Student: The target is PTS sugar transporter subunit IIA from a Lentisphaerota bacterium, with this sequence: MNLKKSLTIETISLDLKGAAKDEILVEMVDLLMASGHIRDRDAVLRAIVEREKRMSTGMQNGIAIPHGKTDSVDCLVAALGIKRTGVDFGALDGLPSTIFVMTVSPDSRTGPYIQFLAAISRPLNDATIRTKILAATSREEVLQLLTS

The starting binder is an antibody Fv: VH: EVQLQQSGPELVQPGASVKISCKTSGYTFTSLFMHWVKQSHGKSLEWIGGIRVRDGKTSYKQSFKDKATLTVDKSSSTAYMELNSLTSEDSAVYYCATWGGYYWGQGTLVTVSA VL: DILLTQSPAILSVSPGERVSFSCRASQSVEARFHWFQQRINGSPRLLIEYASVLQSGIPSRFSGSGSGTDFTLTINSVESEDIADYYCQQFHSLPLTFGSGTKLEIK

Here is the predicted structure of the unmutated complex.
């Protein structure tokens, strides 16, 4: 999976403003809108919120992976956001989430999401890379850390 | 404007208990991880424990497990720390702080008179 | 528990001088590491988050560097308002731990 097909500097934020889970989800959906690939913002937001209600996407090591499916997109679209102060996403390790990777994909296809998750998980499981992402000063730096 | 407002100073007798409050405003309380820190006069900061506000899950430094009890009241956006069986060694300033120390309360002085 | 060792205990400098504060961790904390300032009668105040990221509203004369086990806070031109105690903290693992502090004095 080439991450640059789905994640670009336009959909990366170094400093999310939301203080609560619902605010982060809204802000991340609005970040996804910068891709230009979303026809219906509210449909995307509903899909994300409904999926998150079934089971929280907070993972270990400060990572959360909110995601959803909707026919408002023709391809997988991704965004990455950083909240250094952390937000409770119900993470498995009981700690706040600080790096958020949101995806939305078409209803008819599961393969692209699984491939994206595999590709993004490799750099995000590396403690050195997570540290550099949290300290990054540009969106280009973040994208390079994820794709090198 | 996130603010953590702590209850006022306490003068207490040895063996008593004290309950310190930390009221939050300007932030969604249920998304917080609240931590408590002790600072004895002339000494460094010492982490006591933390509480995840959403579900009340706590963690404590081992030396404080039998000394401190952390709770929250979601309806009033207030975190609490209770210290029991007070001795003169418990005399200190106690702070509440959000995870990472981004916001701190003003501190609560506890003085245990001999 | 991760021990943080700060040195020196006291820094005594003249206004305008460059000063550096050292903190060593007993094991790697990556960059899950903060610097705090505490003025007399004040609460701790976050200066540098994640070892090197300057907190909003903190003067640019402050900077932080390091990762892993060796960390440095620098003031490139000390001002009288910088008189305070400075603490390092790790949040890599529980229990959270602080260094013993370095007191900055102006001659």
């Amino acid at each position: 999976m080439n991450l640059k097909k789905s994640l670009t500097i336009e959909t990366i934020s170094l400093d999310l403003k939301g203080a609560a889970k619902d605010e982060i989800l809204v802000e991340m959906v609005d970040l996804l809108m910068a891709s230009g690939h979303i026809r219906d913002r509210d449909a995307v937001l509903r899909a994300i919120v409904e999926r998150e209600k079934r089971m929280s996407t907070g993972m270990q090591n400060g990572i959360a992976i909110p995601h959803g499916k909707t026919d408002s997109v023709d391809c997988l679209v991704a965004a990455l956001g950083i909240k250094r102060t952390g937000v409770d996403f119900g993470a498995l390790d009981g700690l706040p989430s600080t790096i958020f990777v949101m995806t939305v994909s078409p209803d008819s296809r599961t393969g692209p999401y699984i491939q994206f998750l595999a590709a993004i998980s490799r750099p995000l499981n590396d403690a050195t890379i997570r540290t550099k992402i949290l300290a990054a000063t540009s969106r280009e730096e973040v994208l390079q850390l994820l794709t090198s | 404007e996130v603010q953590l407002q702590q209850s006022g100073p306490e003068l207490v007798q040895p063996g008593a208990s004290v309950k310190i409050s930390c009221k939050t405003s300007g932030y969604t309380f249920t998304s917080l991880f609240m931590h408590w820190v002790k600072q004895s006069h002339g000494k460094s900061l010492e982490w006591i424990g933390g509480i995840r506000v959403r579900d009340g899950k706590t963690s404590y430094k081992q030396s404080f497990k039998d000394k401190a009890t952390l709770t929250v009241d979601k309806s009033s956006s207030t975190a609490y720390m209770e210290l029991n069986s007070l001795t003169s060694e418990d005399s200190a300033v106690y702070y509440c702080a959000t995870w990472g120390g981004y916001y701190w309360g003003q501190g609560t002085l506890v003085t245990v008179s001999a | 528990d991760i021990l943080l060792t700060q040195s020196p205990a006291i820094l005594s400098v003249s206004p305008g001088e460059r000063v550096s504060f050292s903190c060593r961790a007993s094991q790697s904390v990556e960059a899950r590491f903060h610097w705090f300032q505490q003025r007399i009668n004040g609460s701790p105040r976050l200066l540098i988050e994640y070892a090197s990221v300057l907190q909003s509203g903190i003067p640019s004369r402050f900077s932080g560097s390091g990762s892993g086990t060796d960390f440095t806070l620098t003031i490139n031109s000390v001002e009288s308002e910088d008189i305070a105690d400075y603490y390092c903290q790790q949040f890599h693992s529980l229990p959270l731990t602080f260094g013993s502090g370095t007191k900055l004095e102006i001659k």

Where do they meet?

Tutor: The site is mostly loops, including target A19 and A20, K83 to D88, and G94 to T98, with helical residues such as A127, T131, L134 and A135 alongside. The heavy chain lies over the loops, while the light chain covers R84 and the helical patch. Numbering is sequential along each chain, rather than by an antibody scheme. Nothing here is measured: the structures and all effects on binding are computed predictions.

Student: Each round is compared with the parent, the best design so far. What does heavy-chain T28L, in CDR-H1, do?

Tutor: It is predicted to impair binding. T28 has no steady target contact in the starting design, and with leucine the complex cannot be modelled reliably. A small polar side chain gives way to a larger hydrophobic one, but the contacts don't explain the loss. The parent stays.

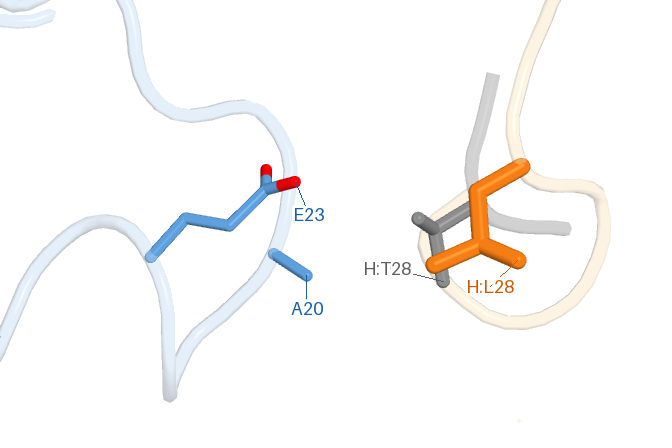
Heavy-chain T28L near target A20 and E23, with the old side chain in gray, the new one in orange and target residues in blue. Each close-up shows one of several predicted models, with close polar atoms joined by dashes; a bond that most other predictions lack is treated as absent in the text.

Student: What about heavy-chain W99G in CDR-H3, together with light-chain V53I in CDR-L2?

Tutor: The pair underperforms in silico and is dropped. In the parent, heavy-chain W99 rests against target T85 and P96, and light-chain V53 touches A135. The variant has no dependable placement on the target. Removing a whole indole ring seems the more drastic change, but this round cannot separate the two.

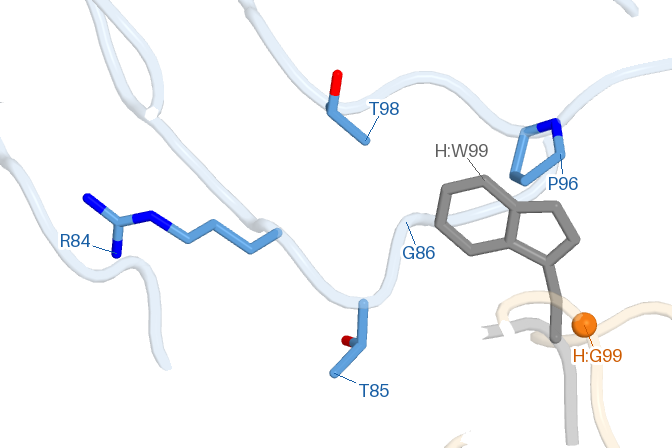
Heavy-chain W99G with target R84, T85, G86, P96 and T98.

Student: And heavy-chain S31G in CDR-H1, with light-chain A51G in CDR-L2?

Tutor: The modelled interaction gets much stronger, and this becomes the parent. Heavy-chain S31 hydrogen-bonds to the backbone of target A19 and touches A20, whereas G31 makes a backbone-to-backbone hydrogen bond with D88. Nearby, heavy-chain Y27 gains a hydrogen bond to target K83, and heavy-chain T28 now touches A19 and hydrogen-bonds to E23. Light-chain E49 loses contact with target R84.

Glycine may let CDR-H1 settle closer. Light-chain position 51 has no steady target contact either way, but it could affect its loop's shape, so the credit belongs to the pair.

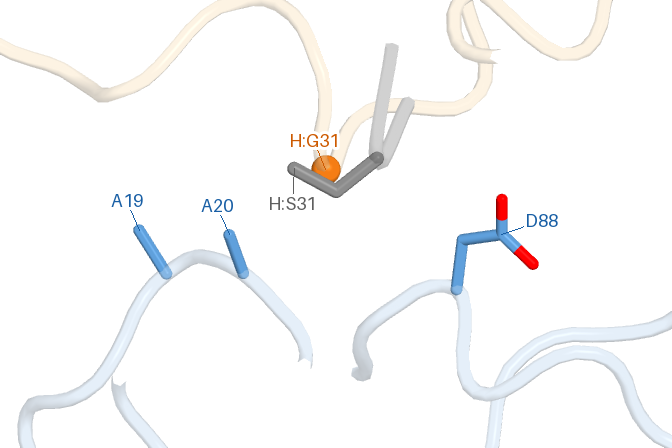
Heavy-chain S31G with target A19, A20 and D88.

Student: How does heavy-chain W99A fare on its own?

Tutor: It is a far poorer predicted binder, so tryptophan stays. In this parent, the indole spreads across target T85, G86, P96 and T98. With alanine, the binder's position becomes uncertain. A methyl group presumably cannot replace that broad surface.

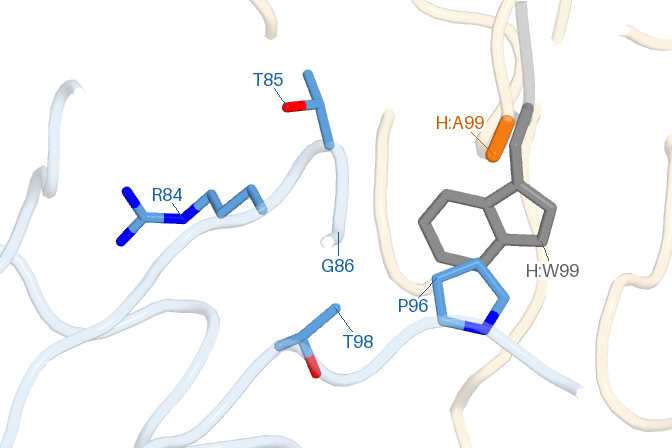
Heavy-chain W99A with target R84, T85, G86, P96 and T98.

Student: What happens with heavy-chain Y102H, also in CDR-H3?

Tutor: The predicted effect is positive, and H102 is carried forward. The tyrosine hydrogen-bonds to the backbone of target R84 and lies against R84 and T85. Histidine keeps only the T85 contact, while light-chain E49 regains its contact with R84. The smaller ring may leave the arginine more room, though that is an inference. Losing a hydrogen bond need not be a net cost.

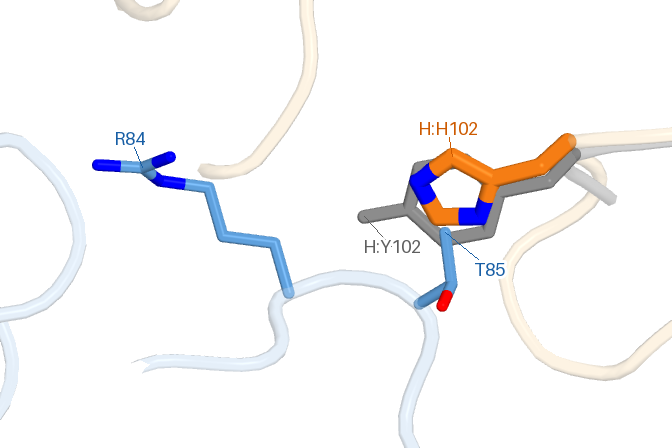
Heavy-chain Y102H with target R84 and T85.

Student: What of light-chain P95S, in CDR-L3?

Tutor: It outperforms the parent in silico and replaces it. Neither proline nor serine makes steady contact with the target, but the neighbouring light-chain L94 now meets target L95. Proline restricts the backbone, so serine may free the loop to bring the two hydrophobic leucines together.

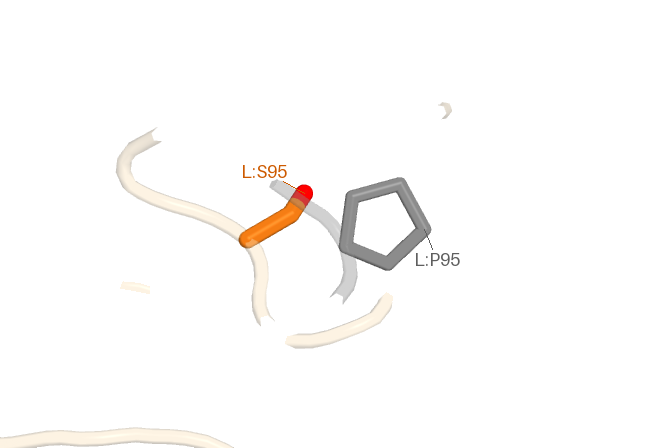
Light-chain P95S, with no target residue close enough to be drawn.

Student: And heavy-chain G31H?

Tutor: That is predicted to impair binding severely, and glycine is kept. Histidine leans on target A20 and K21, but the backbone hydrogen bond with D88 disappears, as does the bond from heavy-chain T28 to target E23. The ring probably pushes CDR-H1 out of its close fit.

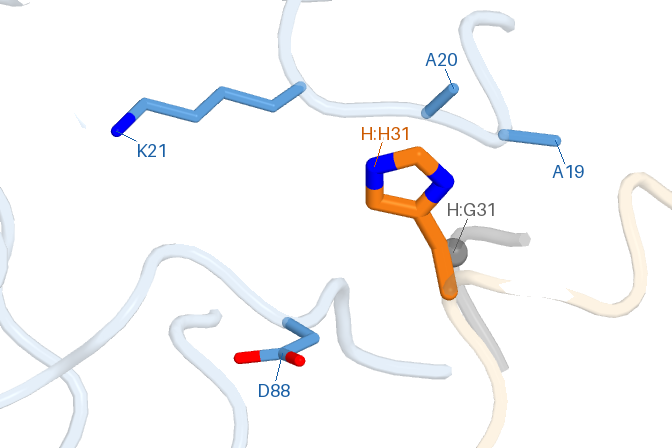
Heavy-chain G31H with target A19, A20, K21 and D88.

Student: How about heavy-chain F33L in CDR-H1, combined with light-chain Y50F in CDR-L2?

Tutor: The modelled interaction gets weaker, so neither is kept. Heavy-chain F33 covers target D88, G94, L95 and P96, while leucine reaches only P96. At light-chain position 50, phenylalanine still sits against target R84 and L134, but lacks the hydroxyl that bonds to the R84 backbone. Either loss could be responsible.

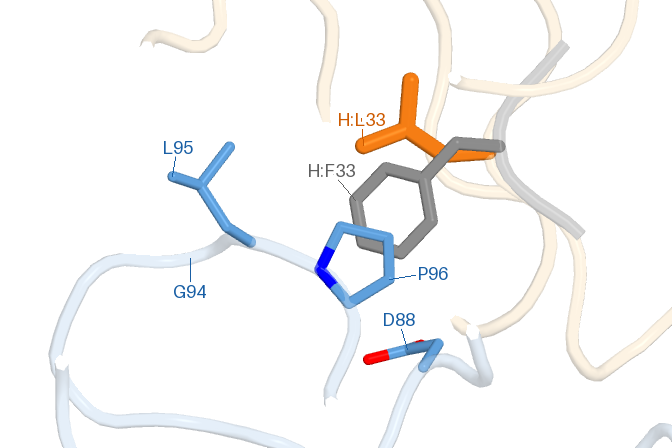
Heavy-chain F33L with target D88, G94, L95 and P96.

Student: What does light-chain Y50M do?

Tutor: It makes a poorer predicted binder, and the parent stands. Methionine keeps contact with target R84 but gives up both L134 and the hydrogen bond to the R84 backbone. Heavy-chain F33 also loses target G94. Light-chain E49 gains a salt bridge with R84, which apparently does not compensate.

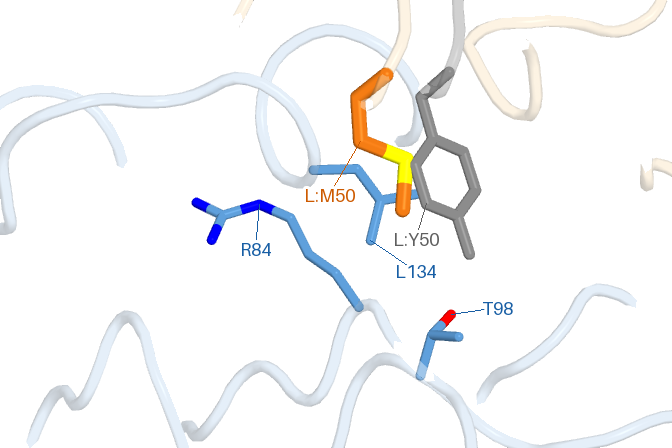
Light-chain Y50M with target R84, T98 and L134.

Student: And light-chain Y50F by itself?

Tutor: The predicted effect is negative, so tyrosine remains. The ring still lies against target R84 and L134, and only the hydrogen bond to the R84 backbone goes. Both phenylalanine and methionine lack that bond, which suggests the hydroxyl matters. Since Y50F is costly alone, the earlier pair does not establish what heavy-chain F33L costs.

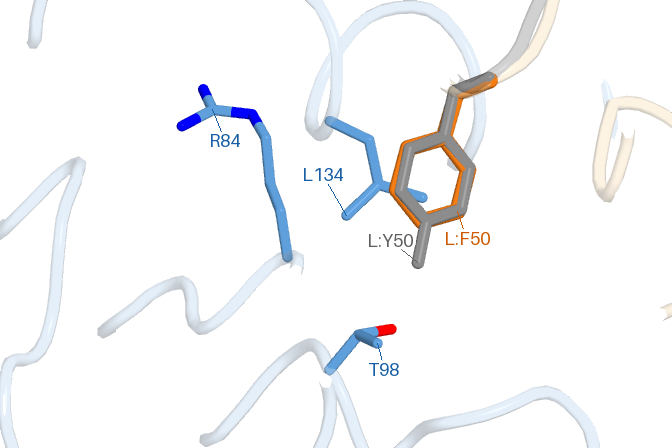
Light-chain Y50F with target R84, T98 and L134.

Student: What about heavy-chain W99L?

Tutor: It underperforms badly in silico and is discarded. Leucine holds on to target P96 but loses T85, G86 and T98, and heavy-chain Y27 loses a hydrogen bond to T85. Taken with alanine, this suggests that hydrophobicity is not enough here: the patch seems to need the breadth of the flat indole.

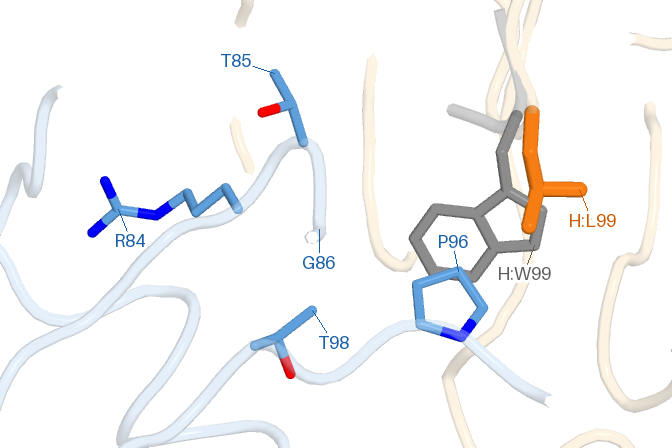
Heavy-chain W99L with target R84, T85, G86, P96 and T98.

Student: What comes of heavy-chain G100H, next door in CDR-H3?

Tutor: The modelled interaction weakens, and G100 stays. The glycine has no steady target contact, whereas histidine touches target R84 and T85 and hydrogen-bonds to the R84 backbone. However, heavy-chain F33 loses target L95, and heavy-chain W99 loses T98. The added ring may make its own contacts by displacing more useful ones.

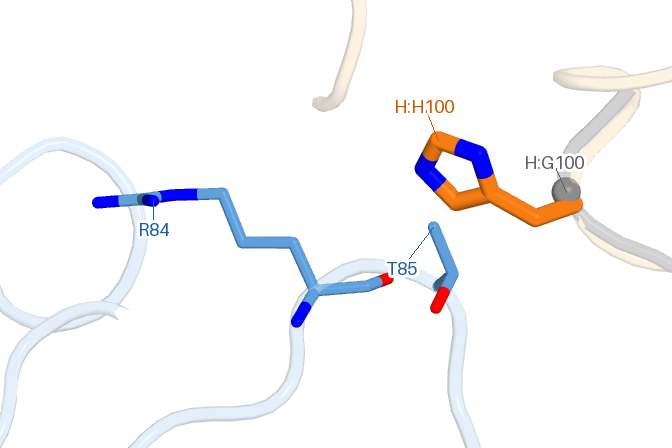
Heavy-chain G100H with target R84 and T85.

Student: How does heavy-chain G31L turn out?

Tutor: The predicted effect is strongly negative, leaving the parent unchanged. Leucine keeps the backbone bond with target D88 and adds contacts with A20, K21 and V87, but the loop's other contacts shift. Heavy-chain Y27 gains target V87 and loses its bond to T85. Heavy-chain T28 trades its packing against A19 and its bond to E23 for hydrogen bonds to the A19 backbone.

So the D88 bond alone is not enough. Serine, histidine and leucine at position 31 all go without the bond from T28 to E23, suggesting that glycine lets the whole loop seat well.

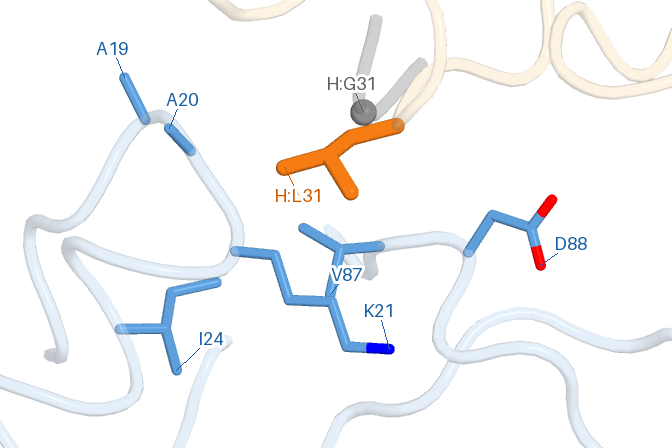
Heavy-chain G31L with target A19, A20, K21, I24, V87 and D88.

Student: And light-chain A31G in CDR-L1, together with light-chain V53D?

Tutor: Together they are predicted to impair binding greatly, and neither is retained. In the parent, light-chain A31 touches target T131 and light-chain V53 touches A135. The variant yields no trustworthy arrangement of the complex. Glycine removes a methyl group, and aspartate brings a charge to a nonpolar contact. Both are plausible costs, but neither is isolated.

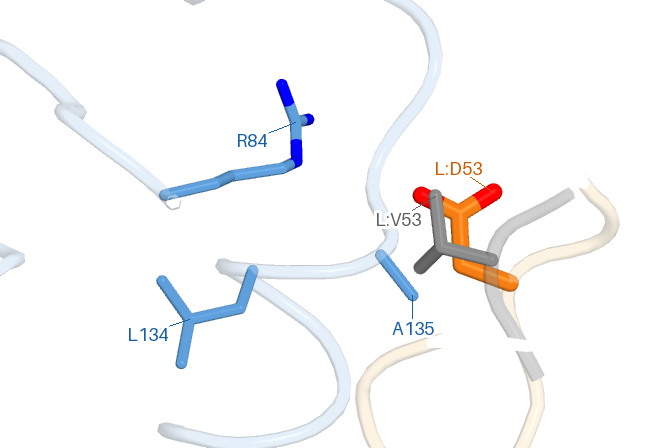
Light-chain V53D with target R84, L134 and A135.

Student: Which design comes out best overall?

Tutor: The one carrying heavy-chain S31G and Y102H with light-chain A51G and P95S. It is a far better predicted binder than the start, and its interface is modelled with confidence. Its sequence is: VH: EVQLQQSGPELVQPGASVKISCKTSGYTFTGLFMHWVKQSHGKSLEWIGGIRVRDGKTSYKQSFKDKATLTVDKSSSTAYMELNSLTSEDSAVYYCATWGGHYWGQGTLVTVSA VL: DILLTQSPAILSVSPGERVSFSCRASQSVEARFHWFQQRINGSPRLLIEYGSVLQSGIPSRFSGSGSGTDFTLTINSVESEDIADYYCQQFHSLSLTFGSGTKLEIK

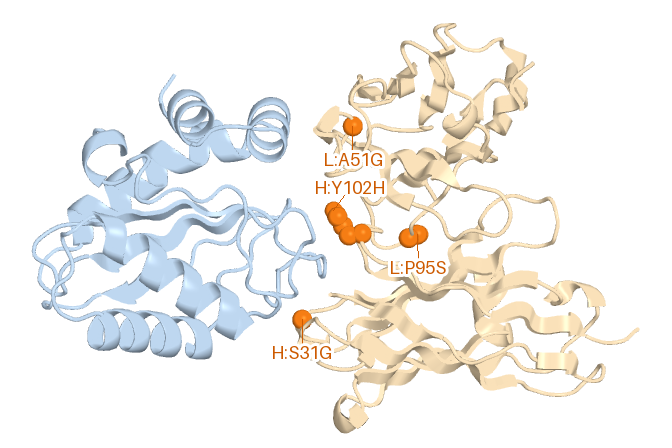
The whole final complex, with the target in pale blue, the binder in pale orange and the side chains that differ from the start as orange spheres.

Student: So what does this target want from a binder?

Tutor: The predictions favor a broad aromatic, heavy-chain W99, across target T85, G86, P96 and T98, and light-chain Y50, with its ring against R84 and L134 and its hydroxyl on the R84 backbone. They favor glycine at heavy-chain 31, with Y27 and T28 supplying hydrogen bonds nearby. Histidine is preferred to tyrosine at heavy-chain 102, and serine to proline at light-chain 95.

Other contacts support the model without being tested individually. Heavy-chain F33 covers the target loop around P96, heavy-chain R54 pairs with D88, light-chain E30 pairs with R130, and the small nonpolar light-chain A31 and V53 meet the helix.

The predictions disfavor shrinking heavy-chain W99, removing the hydroxyl of light-chain Y50, putting leucine at heavy-chain 28, and adding bulk at heavy-chain 31 or 100, where new contacts come at the expense of the neighbours' fit.